Designing a minibinder against a Rhodothermales thioesterase

How does a small protein hold on to the edge of a β-sheet? The backbone there offers hydrogen bonds only to a well-aligned partner, while the surrounding side chains, some greasy and some charged, each need a suitable neighbor. That was the problem posed by this site on a thioesterase from Rhodothermales. All the structures and binding outcomes here were computed, and none was measured in an experiment.

The target sequence was: MPEPLYTARLAVRWSDMDELGHVNNAVYQTYFEQARIELFERWAGDGEAWPGAPETGPVLVAVEAQFKKPVVYPATVVVRLTAGEAGRTSLPLDCELTIEGDEGTVYATARTVLVWIDRATGRAVRLPDAIRQRLASG

The starting minibinder was: GRETLARLSEGPYRAVLTKSRDEEGNLVLTFVPEDPEAFEQDGDDAVVDPAAFRSLFERALEVARRV

In the starting model, the binder's third strand paired with the target strand running from Val63 to Phe67. The binder loop that followed reached the target's Gly122 and Arg123, and a binder helix lay against the target's Ala26, Gln29 and Glu33. Each step began from the best design so far, the working design.

Step 1. The binder's Leu29 went to Trp, Val32 to Ser, Leu61 to Phe and Arg65 to Tyr. Leu29 had paired with the backbone of target Ala65 and rested against target Phe67, while Val32 only grazed the target. Leu61 had touched target Ala26 and Gln29, and Arg65 target Asn24 and Ala26. The predicted binding outlook was negative, and the set was dropped. The binder shifted, with Trp29 now hydrogen-bonding to the backbone of target Phe67 in place of binder Leu27. The larger side chains may not have fitted the original alignment, though no single one could be blamed.

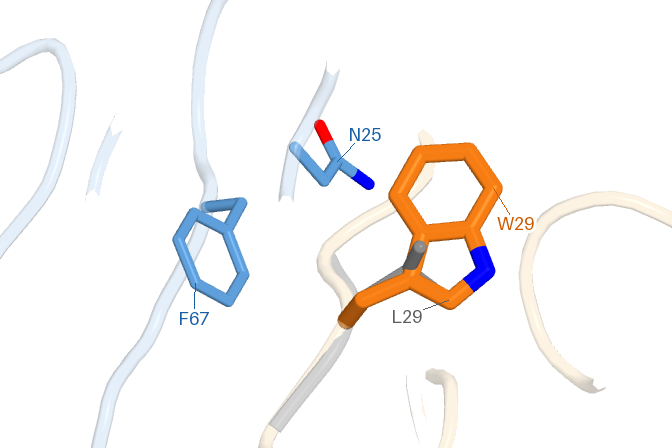
Leu29 to Trp near target Asn25 and Phe67, with the old binder laid onto the new pose, the old side chain gray, the new one orange and target residues blue. These views use one predicted model apiece and draw its polar contacts as dashes; the description keeps to bonds found in a majority of the models.

Step 2. Binder Leu29, with its contacts to target Ala65 and Phe67, went to Ala on its own. With alanine swapped in, the design ended up a far weaker predicted binder, so leucine stayed. Ala29 hardly reached either residue, and the backbone hydrogen bond was gone. A methyl group was probably too short to cover the target's aromatic ring and steady the strand pairing.

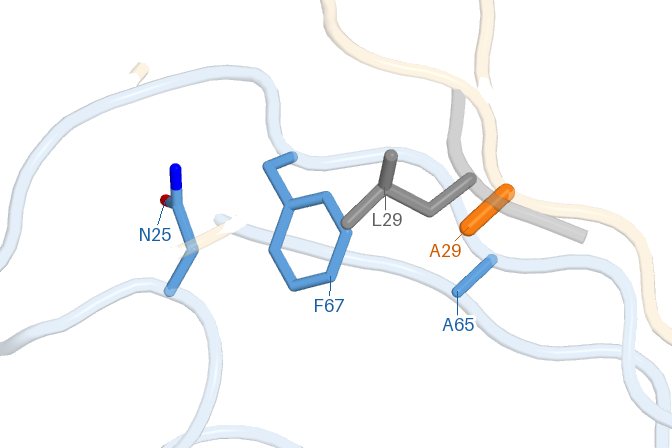
Leu29 to Ala, with target Asn25, Ala65 and Phe67.

Step 3. In the binder's helix, Phe57 went to Leu. Its ring had lain against target Gln29, Leu60 and Val63. The prediction classed this variant as roughly affinity-preserving, and the working design stood. Leu57 kept only the contact with target Leu60, which suggested that the ring's wider reach had added little.

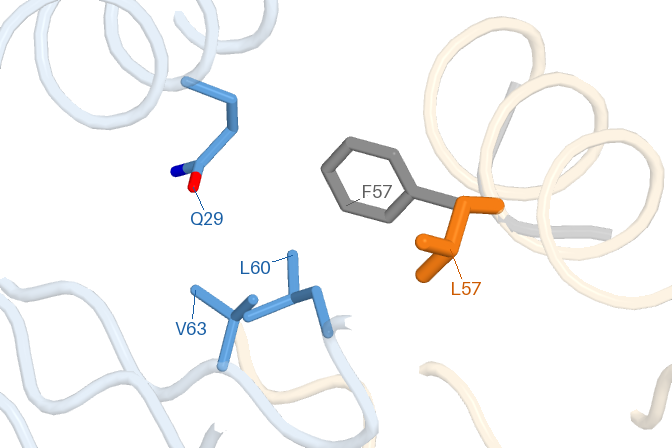
Phe57 to Leu, with target Gln29, Leu60 and Val63.

Step 4. The binder's Leu27 went to Tyr, Phe39 to Trp and Glu40 to Ile. On the strand, Leu27 had met target Phe67 through both backbone and side chain. In the loop, Phe39 had covered target Val61 and Val115, and Glu40 had hydrogen-bonded to target Ser90. The combination seemed to diminish predicted affinity and was set aside. Tyr27 kept its contacts and added target Asn25, but Trp39 lost target Val115, and Ile40 traded its hydrogen bond for contact with target Val61. The loop's losses may have mattered, although they were not tested separately.

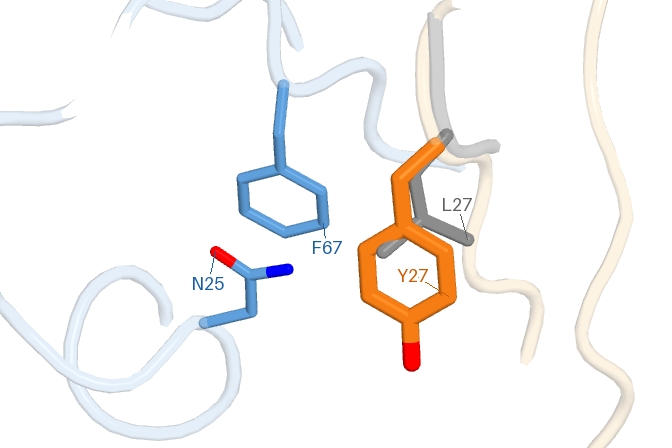
Leu27 to Tyr, with target Asn25 and Phe67.

Step 5. The binder's Asp44 went to Glu, Val47 to Leu, Val48 to His and Val67 to Tyr. In the loop, Asp44 had formed a salt bridge with target Arg123, and Val47 had touched target Gly122. Val48 had paired with that glycine's backbone while nestling against target Val59 and Ile117. The terminal Val67 had only brushed target Asn25. The computed outlook for binding was unfavorable, and nothing was kept. Tyr67 gained a backbone hydrogen bond to target Asn25, but the altered loop residues all but lost contact. Putting polar histidine against a hydrophobic patch was one plausible cause.

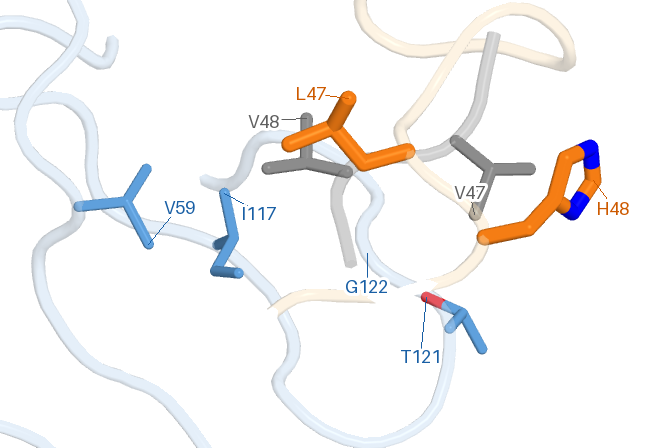
Val47 to Leu and Val48 to His, with target Val59, Ile117, Thr121 and Gly122.

Step 6. The binder's Val32 went to Ala, Ala38 to Ile and Phe57 to Arg. Val32 had skimmed the target strand, Ala38 in the loop had no steady partner, and Phe57 had touched target Gln29, Leu60 and Val63. With these swapped in, the variant ended up a stronger predicted binder and became the working design. Arg57 formed a salt bridge with target Glu33, while Ala32 and Ile38 made little or no contact. Elsewhere, binder Val47 gained a backbone hydrogen bond to target Gly122. Charge pairing was a likely contributor, but the credit belonged to the set.

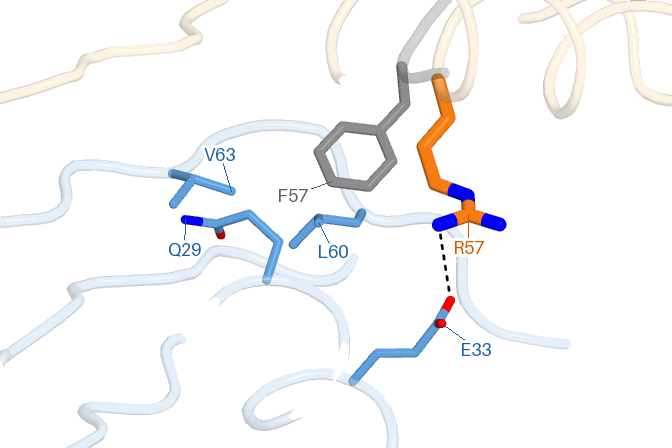
Phe57 to Arg, with target Gln29, Glu33, Leu60 and Val63.

Step 7. The binder's Phe31 went to Leu, Pro33 to Ala and Phe39 to Leu. On the strand, Phe31 had paired with the backbone of target Val63, and Pro33 had grazed target Val61 and Ala62. Phe39 had covered target Val61 and Val115, with a backbone hydrogen bond to target Thr89. This variant was modelled as strongly affinity-lowering and was discarded. The strand slipped, so that binder Leu29, Leu31 and Ala33 paired with target Phe67, Ala65 and Val63 respectively, and Leu39 moved to target Val113. Proline lacks a backbone NH, so replacing it may have permitted this other alignment, perhaps helped by the loss of the aromatic rings.

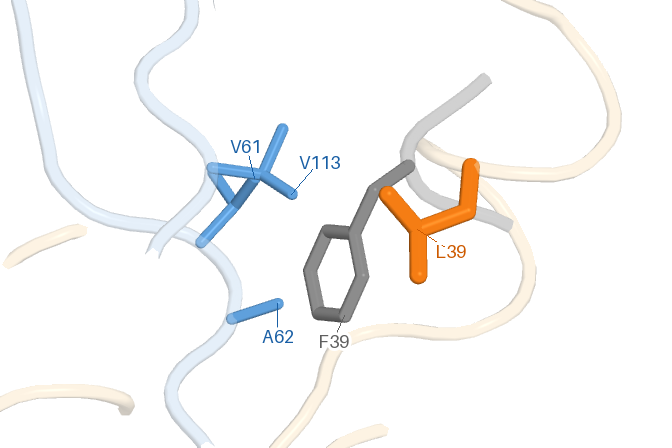
Phe39 to Leu, with target Val61, Ala62 and Val113 and the old binder laid onto the new pose.

Step 8. The binder's Glu3 went to Val, Leu27 to Glu, Ala46 to Val and Val47 to Thr. Glu3, on the first strand, had no steady target contact, and Leu27 had lain on target Phe67. Ala46 had touched target Gly122, while Val47 had bonded to that glycine's backbone and touched target Ala124. Together they seemed to diminish predicted affinity sharply and were not kept. Glu27 still met target Phe67 and added a hydrogen bond to target Asn25. Val46 paired with target Ala124, and Thr47 lost its backbone bond. A charge beside the aromatic ring may have been costly, though the contacts did not settle the cause.

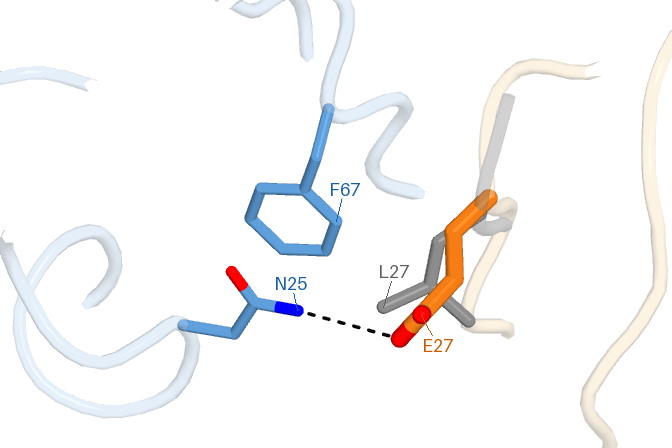
Leu27 to Glu, with target Asn25 and Phe67.

Step 9. Binder Leu27, the partner of target Phe67, went to Asn alone. The predicted binding outlook was strongly negative, and leucine remained. Asn27 preserved the backbone hydrogen bond but no longer lay against the ring. Strand pairing alone was apparently not enough here without a hydrophobic side chain to accompany it.

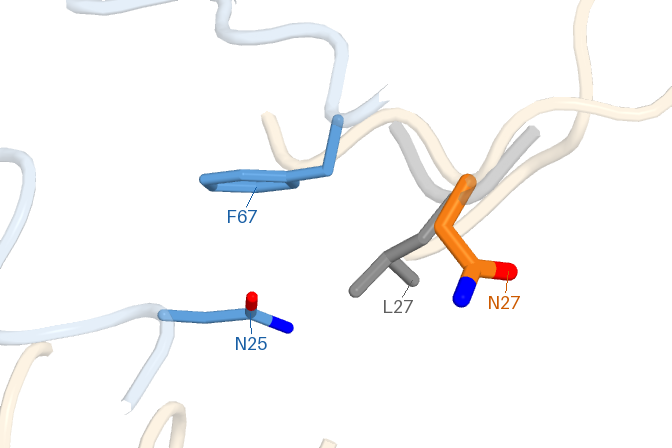
Leu27 to Asn, with target Asn25 and Phe67.

Step 10. Binder Phe39 went to Tyr, adding a hydroxyl to the ring that sat on target Val61 and Val115. With tyrosine swapped in, the design was predicted to bind more strongly, and it became the working design. Tyr39 kept both valines and also reached target Ala62 and Val113, though its backbone bond to target Thr89 disappeared. Further along, binder Asp44 formed a salt bridge with target Arg88, and binder Ala46 paired with target Ala124. The gain probably came from fuller coverage of the hydrophobic patch and a resettled loop, since no hydrogen bond appeared for the hydroxyl itself.

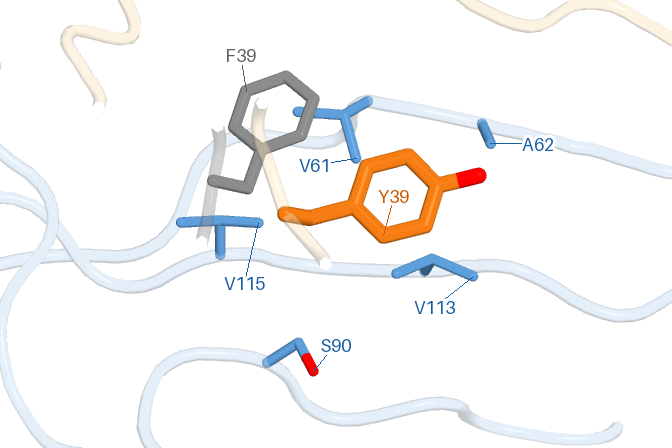
Phe39 to Tyr, with target Val61, Ala62, Ser90, Val113 and Val115.

Step 11. The binder's Glu24 went to Asp, Gln41 to Asn and Ala46 to Val in the loops, along with Arg59 to Gln in the helix. Glu24 had brushed target Lys68, Ala46 had paired with target Ala124, and the others had no steady partners. The prediction marked this variant as affinity-enhancing, and the whole set was carried forward. Asn41 touched target Gly87 and hydrogen-bonded to target Ser90, Val46 kept its backbone pairing, and Asp24 and Gln59 made no lasting contact. Binder Phe31 also settled onto target Val61 and Ala62. The shorter amide of Asn41 may have suited this polar corner, but it was not tested alone.

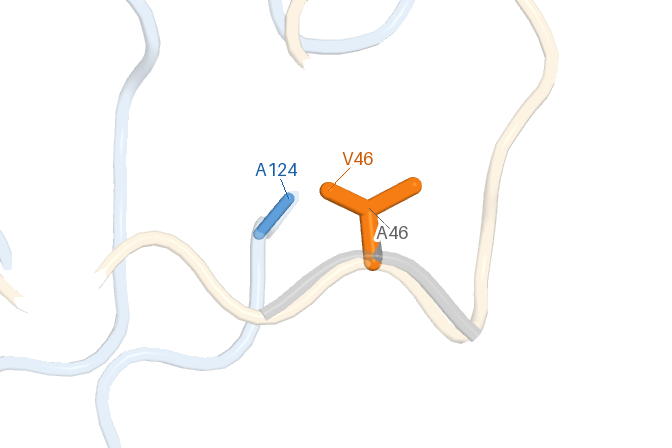
Ala46 to Val, with target Ala124.

Step 12. The binder's Phe31 went to Val, Val47 to Leu, Phe53 to Tyr and Val67 to Asp. Phe31 had covered target Val61 and Ala62, and Phe53, in the helix, target Val59 and Val61. Val47 had touched target Gly122, and Val67 had scarcely reached target Asn25. These substitutions seemed to lower computed affinity greatly and were dropped. Val31 kept its backbone bond to target Val63 but lost the ring's contacts. Tyr53 moved from target Val59 toward Leu60, and Leu47 went over to target Arg123. Poorer coverage of the target's valines was a reasonable, if unproven, explanation.

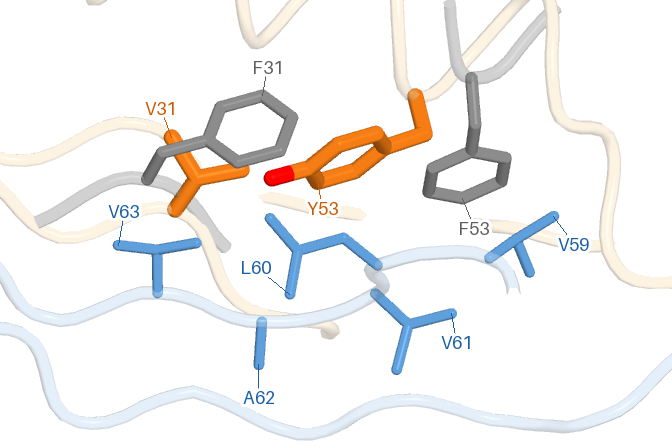
Phe53 to Tyr and Phe31 to Val, with target Val59, Leu60, Val61, Ala62 and Val63.

Step 13. The binder's Leu27 went to Ala, Phe53 to Met and Arg65 to Gln. Leu27 had rested on target Phe67 and Phe53 on target Val59 and Val61, while Arg65 had made a backbone hydrogen bond to target Asn24. The modelled binding outlook was far poorer, so the working design stood. Met53 kept both valines, and Gln65 exchanged its hydrogen bond for contact with target Ala26. Ala27 held only its backbone bond, just as asparagine had, which made the uncovered target Phe67 a likely part of the loss.

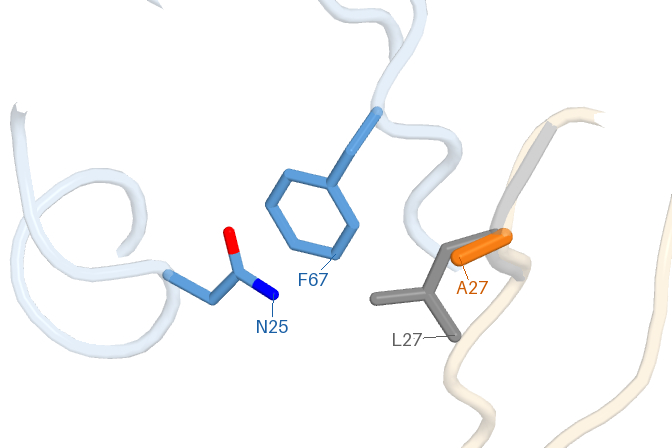
Leu27 to Ala, with target Asn25 and Phe67.

Step 14. Binder Arg57 went to Lys. The arginine had bridged to target Glu33 while lying near the like charge of target Arg36. With lysine swapped in, the variant was expected to bind much like the working design, which kept its arginine. Lys57 made the same salt bridge without the close approach to target Arg36, suggesting that either positive side chain could serve.

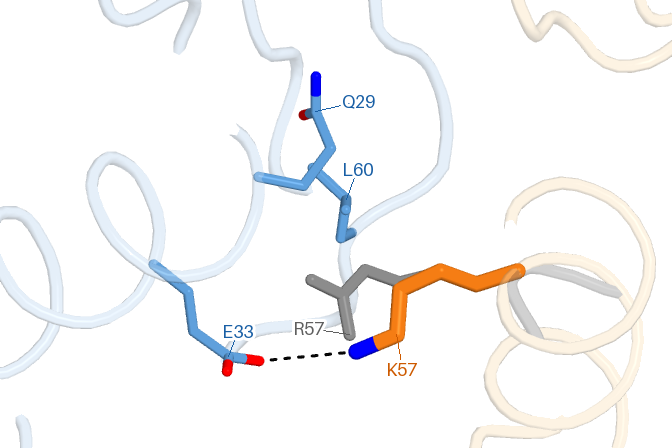
Arg57 to Lys, with target Gln29, Glu33 and Leu60.

Step 15. Binder Val47, which had touched target Gly122 from the loop, went to Phe. The variant was classed as about affinity-preserving in the prediction, and valine stayed. Phe47 reached target Arg123 as well as Gly122. The extra contact brought no evident benefit, perhaps because this target loop offered little room to bury a ring.

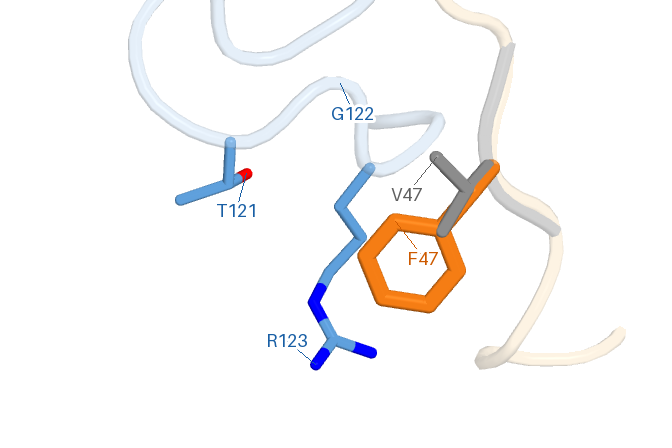
Val47 to Phe, with target Thr121, Gly122 and Arg123.

Step 16. Binder Leu29, still paired with target Ala65 and lying against target Phe67, went to Lys. This seemed to diminish predicted affinity severely, and it was rejected. The variant could not be placed on the target with confidence, so its contacts were unknown. A charged side chain was presumably a poor match for this hydrophobic spot.

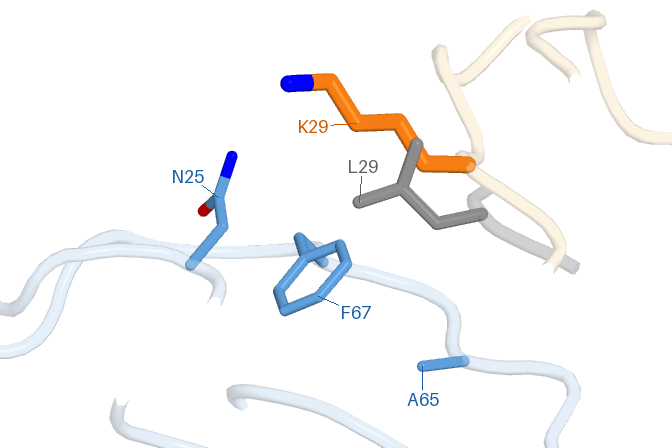
Leu29 to Lys, with target Asn25, Ala65 and Phe67 and the variant laid onto the earlier design's pose.

The best design overall was the one from step 11, which combined Glu24 to Asp, Val32 to Ala, Ala38 to Ile, Phe39 to Tyr, Gln41 to Asn, Ala46 to Val, Phe57 to Arg and Arg59 to Gln. It was predicted to bind far better than the starting design, with a confidently modelled interface.

Its sequence was: GRETLARLSEGPYRAVLTKSRDEDGNLVLTFAPEDPEIYENDGDDVVVDPAAFRSLREQALEVARRV

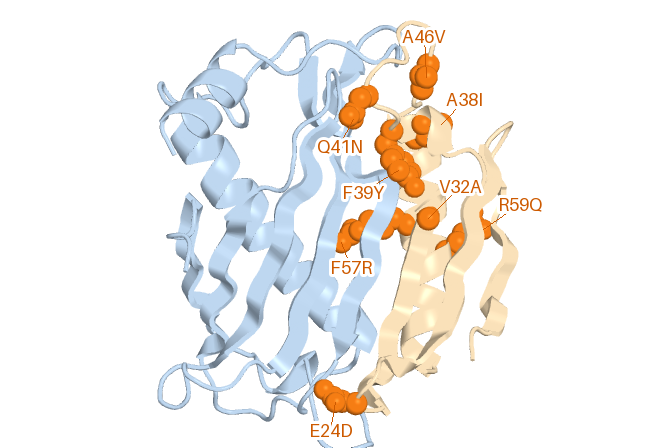
The whole final complex, with the target pale blue, the binder pale orange and the side chains that differ from the start shown as orange spheres.

So what did this target want? The predictions favored a binder strand paired with target Val63, Ala65 and Phe67, with leucines at binder positions 27 and 29 covering the Phe67 ring. They favored Tyr at binder position 39, over target Val61 and Val113. With less certainty, because the evidence came from combined substitutions, they favored keeping binder Phe31, Val48 and Phe53 on the hydrophobic surface around target Val59 and Val61. On similar evidence, they favored binder Asn41 beside target Ser90, and Arg or Lys at binder position 57 facing target Glu33. They argued against small, polar or charged replacements for the binder's Leu27 and Leu29, and against combinations that slid the strand out of alignment or loosened the loop from target Gly122.